# Designing a minibinder for dual specificity protein phosphatase 26

The binder covers a surface of dual specificity protein phosphatase 26, from Characoidei, formed by several loops and the neighboring helices, where exposed nonpolar side chains lie among charged ones. Nothing here was measured experimentally: all structures and binding effects are computational predictions.

Target sequence: MTTPKNKHGLVEIKALENLLDTCKLDLTAVDEVWPNLYIGNVAIAQNKTTLKKMGITHILNAAHSKQGSIGDQSYYGEEFVYCGIPAEDSSKFDLSVHFKPASDFIHKALKKKNGKVLVHCIMGVSRSSTLVLAYLMLCHRLTLRSAIQKVIRRRAIYPNRNFLSLLLELDTQLQRKRMLCPIL

Starting 72-residue minibinder: MTQEEIFQFYKKELKGEVKKVLKETSSDEEAEKRLKKLWKKFKKRVEKELTPVQLDALDEYVWYLMRQLRSQ

This is the structural model for those sequences.
Amino acid sequence: MTTPKNKHGLVEIKALENLLDTCKLDLTAVDEVWPNLYIGNVAIAQNKTTLKKMGITHILNAAHSKQGSIGDQSYYGEEFVYCGIPAEDSSKFDLSVHFKPASDFIHKALKKKNGKVLVHCIMGVSRSSTLVLAYLMLCHRLTLRSAIQKVIRRRAIYPNRNFLSLLLELDTQLQRKRMLCPIL
Amino acid sequence: MTQEEIFQFYKKELKGEVKKVLKETSSDEEAEKRLKKLWKKFKKRVEKELTPVQLDALDEYVWYLMRQLRSQ
Repeated sequence: MTTPKNKHGLVEIKALENLLDTCKLDLTAVDEVWPNLYIGNVAIAQNKTTLKKMGITHILNAAHSKQGSIGDQSYYGEEFVYCGIPAEDSSKFDLSVHFKPASDFIHKALKKKNGKVLVHCIMGVSRSSTLVLAYLMLCHRLTLRSAIQKVIRRRAIYPNRNFLSLLLELDTQLQRKRMLCPIL
Repeated sequence: MTQEEIFQFYKKELKGEVKKVLKETSSDEEAEKRLKKLWKKFKKRVEKELTPVQLDALDEYVWYLMRQLRSQ
């Protein structure tokens, strides 16, 4: 007997993948997916001149590298606030432990006058997009499906299945919390 | 060729090889297994010409293409 799989989880993941696949946008270096909130690739993240022109003030690197520099606070200097998360785009990495800290970083930054946040990884489709979806769910009370619909209007994103499963778990937790203590 | 031009050349070549695998497979499980083998061989072939960041980008690109091209 193989390790049990959650058949309802797979059906839900397939439904999310179908929703994500409705996006026909070409992948670009960076897109504004929510007011003053950007998802981008490593190339745009390393281009400080362009980031300054965009007015980016905060950088969340979801591919922070211990071995090779994909950026750190020293690289960005005093002009940018940097947060690095050493996430792996893999079937086993538990990105959910970072949902709250990443969301707090984004939220705090966006509440500042002129705050603009870049959330990036290597391609800007999986790790970074997952953290942005979690932020929208946690801080703007969107369902996972609604958060995806908002983001795919601006950028093609492809969270891996592990990350979609983690987002589904978050969605269930938030839905239960709202049922037990509803506002209105 | 510049480092960026070398990367774009291999990115295009990798896309062609991934497309071939996806055309030859019908299940996600079989496609994933073959794409893991493809990436292993491709990486070994090109790794001395690309930076570590570029190799990580191509690794992610394989799985991005699987999702984008195998629409359901």

The binder engages mainly through its third helix. V53 rests on target I70, Y61 on target M123, and Y64 on target L27, M123 and Y158. Salt bridges join binder E60 to target R127, binder R67 to target D21 and, from the second helix, binder D28 to target K14. Each candidate edits the reference, the best binder so far, and is compared with it.

1. Following E60D, the complex is predicted to be less stable. Binder E60 pairs with target R127 and hydrogen-bonds to the backbone of target M123, despite the like charge of target D89 nearby. Aspartate keeps the charge but is one carbon shorter, so it may not reach these partners. The candidate has no reliable pose to confirm this.

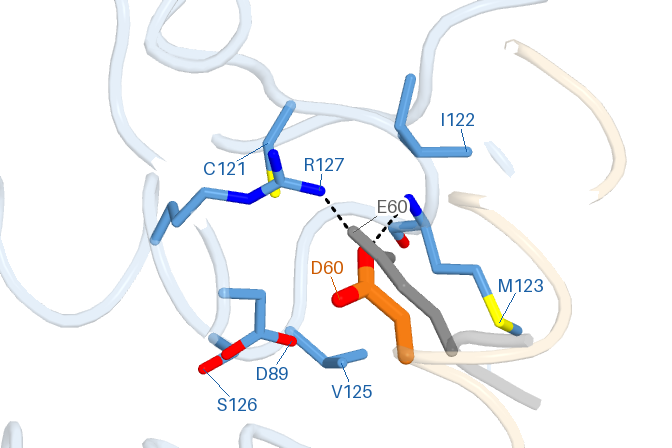
Binder edit E60D near target D89, M123 and R127, with the old side chain gray, the new one orange and target residues blue. In every panel, a dashed line is a polar contact in that particular model; the description keeps to bonds found in a majority of the models.

2. The D56T/R67G candidate is judged to bind worse in the prediction. On the third helix, D56 only grazes target I122, whereas R67 lies against target E17 and Y158 and pairs with D21. Glycine removes that side chain and tends to weaken helices. This is a plausible cause, but the pose is uncertain and D56T may contribute.

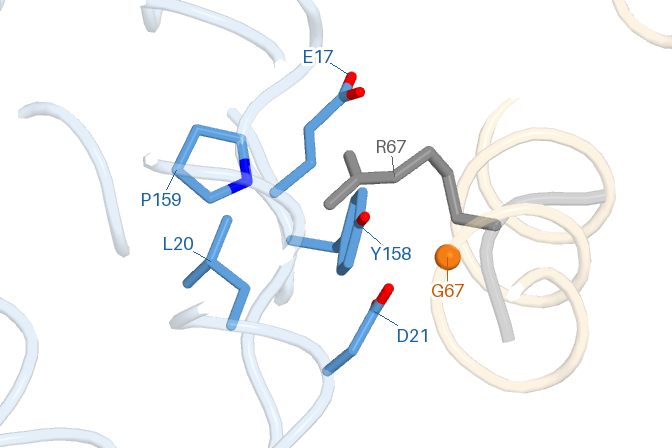
Binder edit R67G beside target E17, D21 and Y158.

3. Carrying V53Y/E60I, the binder is expected to underperform the reference. Tyrosine puts a large ring where valine meets target I70, and isoleucine cannot form a salt bridge with target R127. Either could be costly, and no dependable pose emerges to tell them apart.

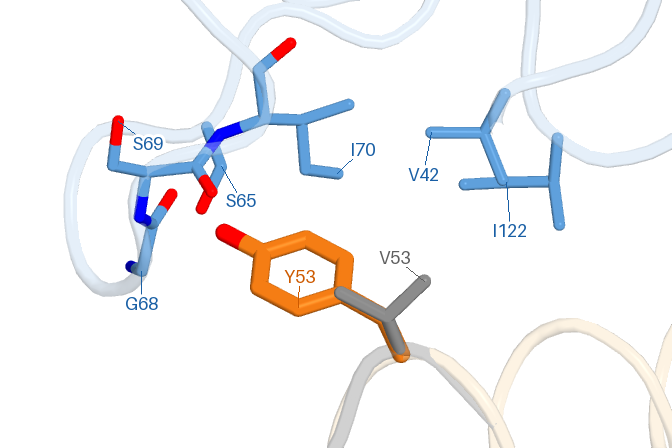
Binder edit V53Y, laid onto the earlier design's pose, near target V42, I70 and I122.

4. With Y64D, predicted binding is diminished. The binder's tyrosine spans target L27, M123 and Y158, a largely nonpolar patch. The candidate cannot be placed with confidence, but a short, charged side chain would presumably cover less of the patch and be costly to shield from water.

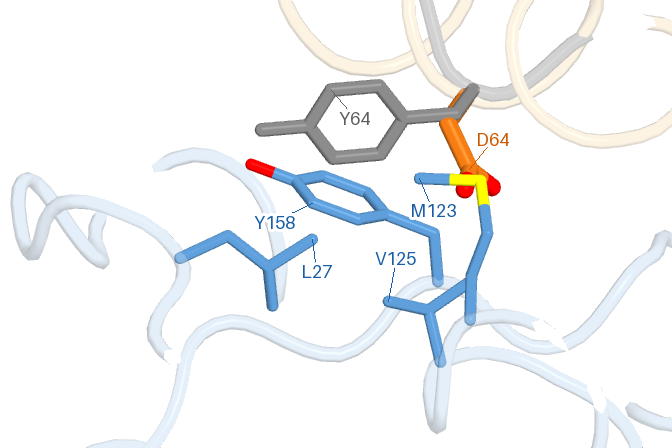
Binder edit Y64D, laid onto the earlier design's pose, among target L27, M123, V125 and Y158.

5. For V53L/Y61V, the computed change in binding is a decrease. Leucine keeps position 53 nonpolar but changes the shape offered to target I70, while valine removes the ring that rests on target M123. Poorer packing is a reasonable guess, though the pose is unresolved and neither edit is isolated.

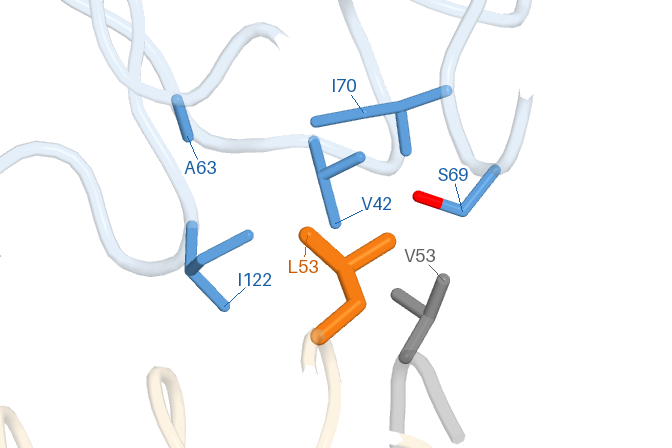
Binder edit V53L near target V42, I70 and I122.

6. The S71K/Q72T pair is about neutral for predicted affinity. Both residues lie in the binder's tail, where S71 just brushes target D21 and Q72 has no lasting contact. Lysine could in principle pair with that aspartate, but no trustworthy pose shows it doing so. The reference is kept.

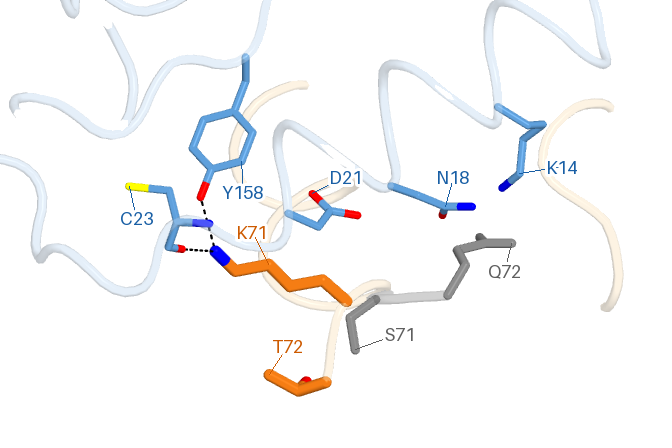
Binder edits S71K/Q72T near target N18, D21 and C23.

7. Following Q68R, the modelled complex is more stable. Near the end of the third helix, glutamine hardly reaches target Y158. Arginine lies along target K24, hydrogen-bonds to the backbone of K24 and L25, and forms a salt bridge with D26. Its length and several hydrogen-bond donors seem well suited to this loop of the target. This candidate becomes the reference.

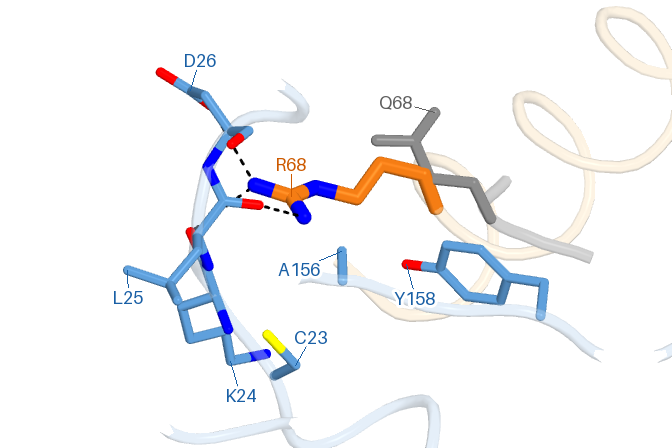
Binder edit Q68R beside target K24, L25, D26 and Y158.

8. Compared with the reference, V53K/E60R is predicted to bind far worse. Lysine brings a charge to the nonpolar contact with target I70. Arginine at position 60 might suit target D89, but it replaces attraction to target R127 with likely repulsion. Without a credible pose, these explanations remain inferences.

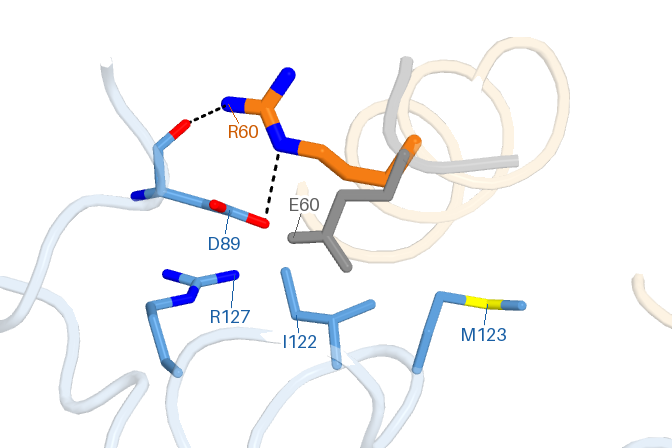
Binder edit E60R near target D89, I122, M123 and R127.

9. The binder carrying A57M/D59N outperforms the reference in predicted binding. Alanine makes only glancing contact with target I122 and M123, while methionine extends across target N41, V42, A43 and I122. Position 59 has no steady contact before or after, and the bridge from binder R68 to target D26 is lost. The added packing is the likelier source of the gain, although D59N also removes a charge and is not tested separately. Both edits are carried forward.

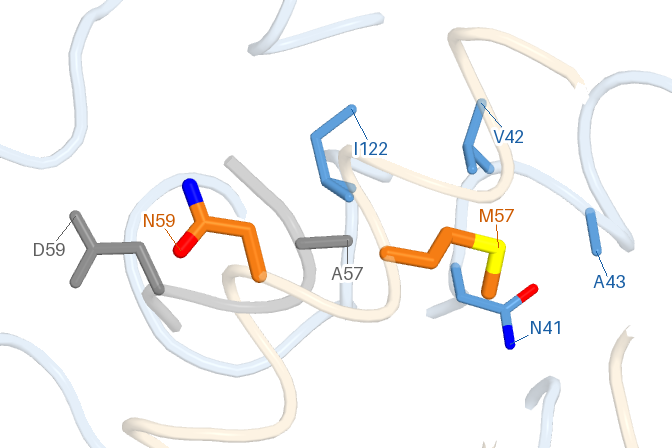
Binder edits A57M/D59N with target N41, V42, A43 and I122.

10. With E60M, modelled binding is weakened. Methionine settles against target D89, I122 and M123, removing the like-charge encounter with D89 but also the salt bridge to target R127. Together with E60D, this suggests that the position needs both a negative charge and the reach to deliver it.

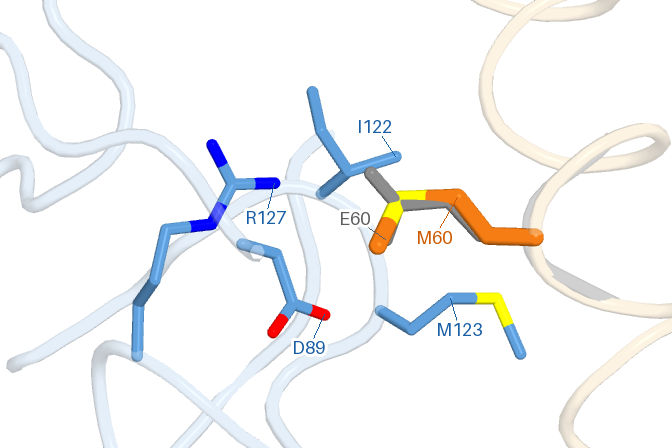
Binder edit E60M among target D89, I122, M123 and R127.

11. For R67M/R68K, the computed change is a large decrease in binding. Methionine keeps contact with target Y158 but loses the bridge to D21 and the hydrogen bond to the E17 backbone. R68, by now bonded to target Y158 and the backbone of C23, K24 and L25, gives way to a lysine that scarcely meets C23. Binder Y64 also trades target Y158 for V125. Lysine preserves charge, so at position 68 arginine's hydrogen-bonding head may be what matters, though the two edits share the result.

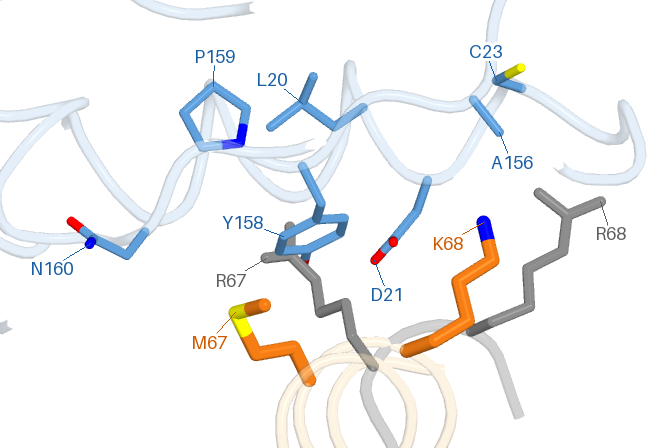
Binder edits R67M/R68K near target D21, C23 and Y158.

12. The R67Y/S71I pair sharply reduces predicted affinity. Tyrosine lies against target M1 and Y158 without arginine's polar links to E17 and D21, and isoleucine touches target D21 as serine did. The pose shifts, with binder M57 leaving target A43 and binder R68 leaving target K24. The cost therefore appears to spread well beyond the edited residues.

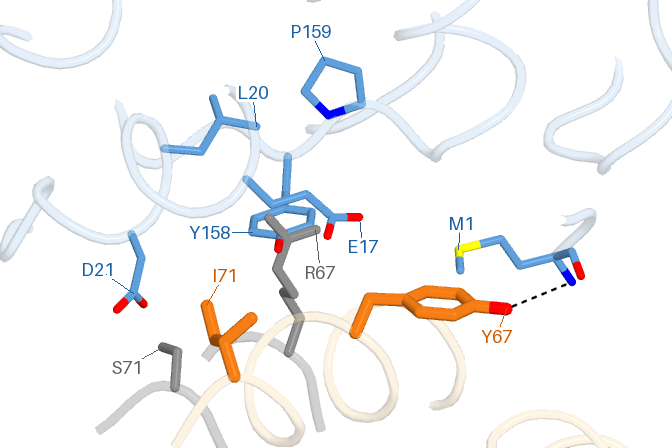
Binder edits R67Y/S71I near target M1, E17, D21 and Y158.

13. Following V53I/S71N, the complex is predicted to be about equally stable. In the current pose, valine sits on target V42, and isoleucine does the same. Asparagine hydrogen-bonds to target D21 and binder R68 regains its bridge to target D26, while binder M57 loses target A43. New polar contacts evidently do not guarantee a net gain, and neither edit is kept.

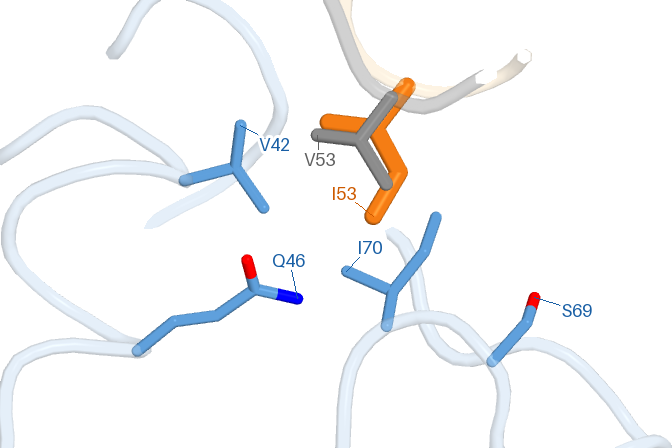
Binder edit V53I near target V42, Q46, S69 and I70.

14. Set against the reference, E60P is expected to bind far worse. Proline touches target M123 but gives up I122 and the bridge to R127. It also lacks the backbone hydrogen that a helix needs, so strain in the binding helix may explain why it fares worse than methionine.

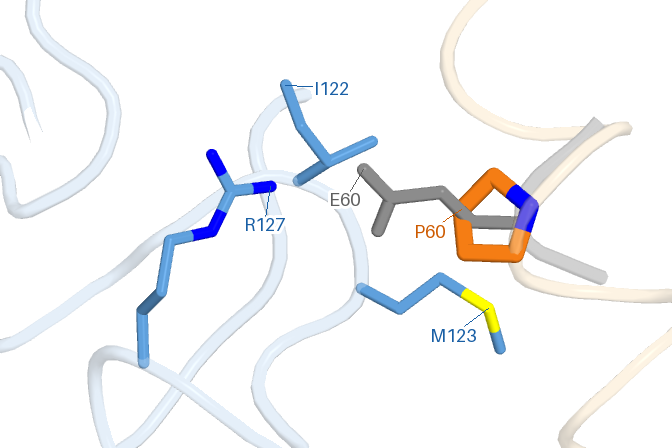
Binder edit E60P beside target I122, M123 and R127.

15. Carrying Y64R/R67Y, the binder falls far short of the reference in predicted binding. The edits exchange a ring and a charge along the helix, with no reliable pose resulting. Their order probably matters: position 64 faces the largely nonpolar L27, M123 and Y158 of the target, while position 67 faces its acidic E17 and D21.

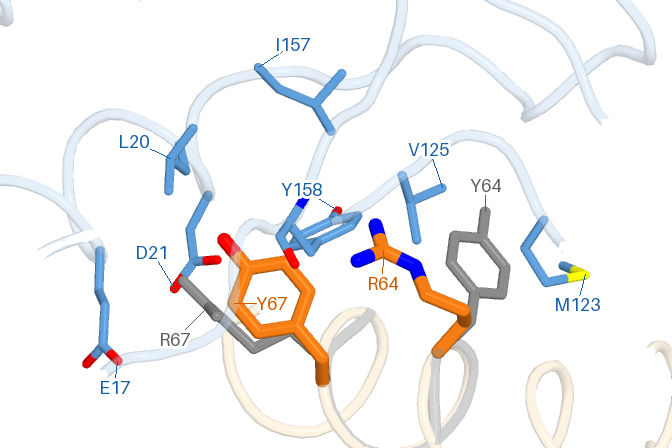
Binder edits Y64R/R67Y, laid onto the earlier design's pose, near target E17, D21, M123 and Y158.

16. With V53I/D56L, predicted binding is greatly enhanced. Isoleucine stays on target V42, and leucine replaces a carboxylate against target I122, a better chemical match. Binder M57 adds target M123, and binder Y64 adds target V125 and a hydrogen bond to the A156 backbone. Meanwhile binder R67 loses its packing on target E17 and its bridge to D21, and binder R68 loses its bond to the target K24 backbone. Since V53I gave no gain alongside S71N, D56L may contribute more, but it is never tested alone. This candidate becomes the reference.

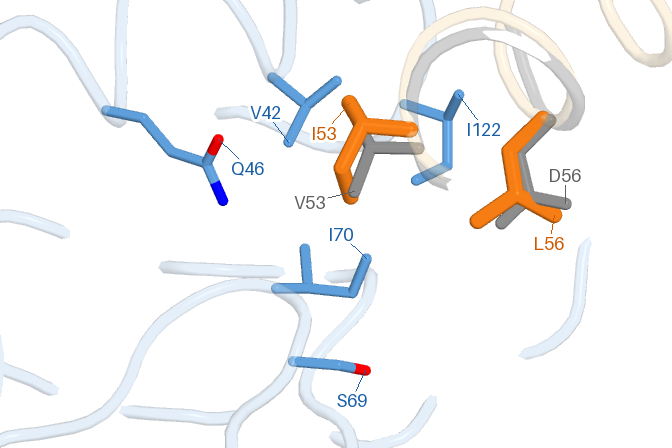
Binder edits V53I/D56L with target V42, I70 and I122.

17. For I53Q/Y61V, the prediction is a large drop in binding. Glutamine brings a polar amide to target V42, and valine again removes the ring from target M123. Both changes plausibly erode the nonpolar interface, but the pose is too uncertain to show how. The reference stands.

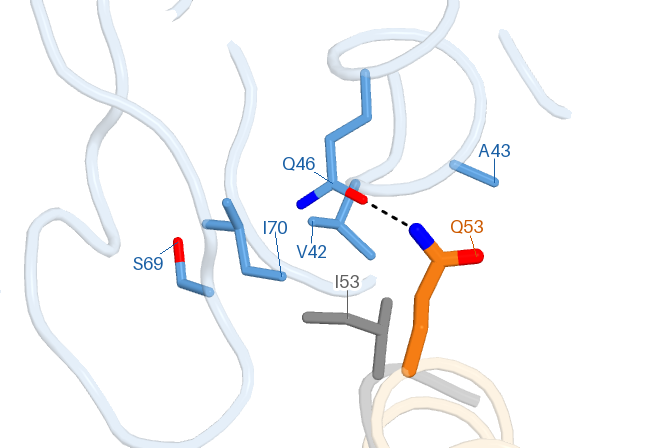
Binder edit I53Q near target V42, A43, Q46 and I70.

The best design overall is candidate 16, which carries V53I/D56L/A57M/D59N/Q68R. It has a confidently modelled interface and is predicted to bind far better than the starting design.

Final sequence: MTQEEIFQFYKKELKGEVKKVLKETSSDEEAEKRLKKLWKKFKKRVEKELTPIQLLMLNEYVWYLMRRLRSQ

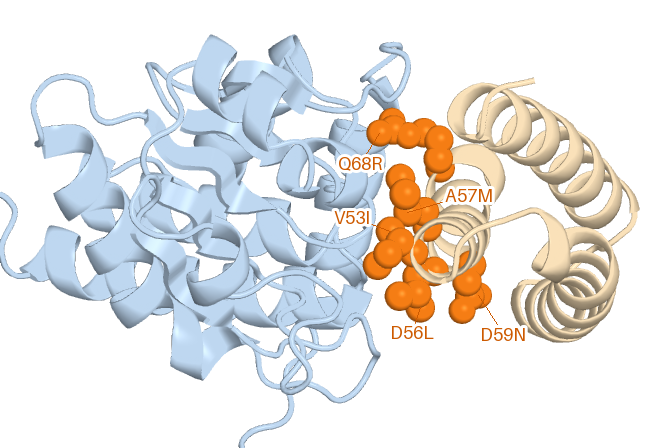
The whole final complex, with the target pale blue, the binder pale orange and side chains that differ from the start as orange spheres.

The predictions favor a helix that presents a continuous nonpolar face to this target. That means isoleucine or valine at binder position 53 against target V42, leucine at 56 against I122, and methionine at 57 across N41, V42, A43, I122 and M123. Tyrosines continue the face, with binder Y61 on target M123 and binder Y64 on target L27, V125 and Y158. Except at position 64, the evidence for these preferences comes from paired edits.

The favored polar residues are glutamate at binder position 60, reaching target R127, and arginines at 67 and 68. In the final model, R67 lies on target Y158, P159 and N160 and bonds to the Y158 backbone, while R68 bonds to the backbone of target L20, C23 and I157. Their salt bridges come and go, so hydrogen bonding to the target's backbone looks like the steadier role. The binder's tail appears more tolerant of change.

The predictions argue against shortening, neutralizing or reversing the charged side chain at position 60, and against putting proline there. They also disfavor charge at 64 and, less directly, polar residues at 53, a small side chain at 61 and the loss of either arginine.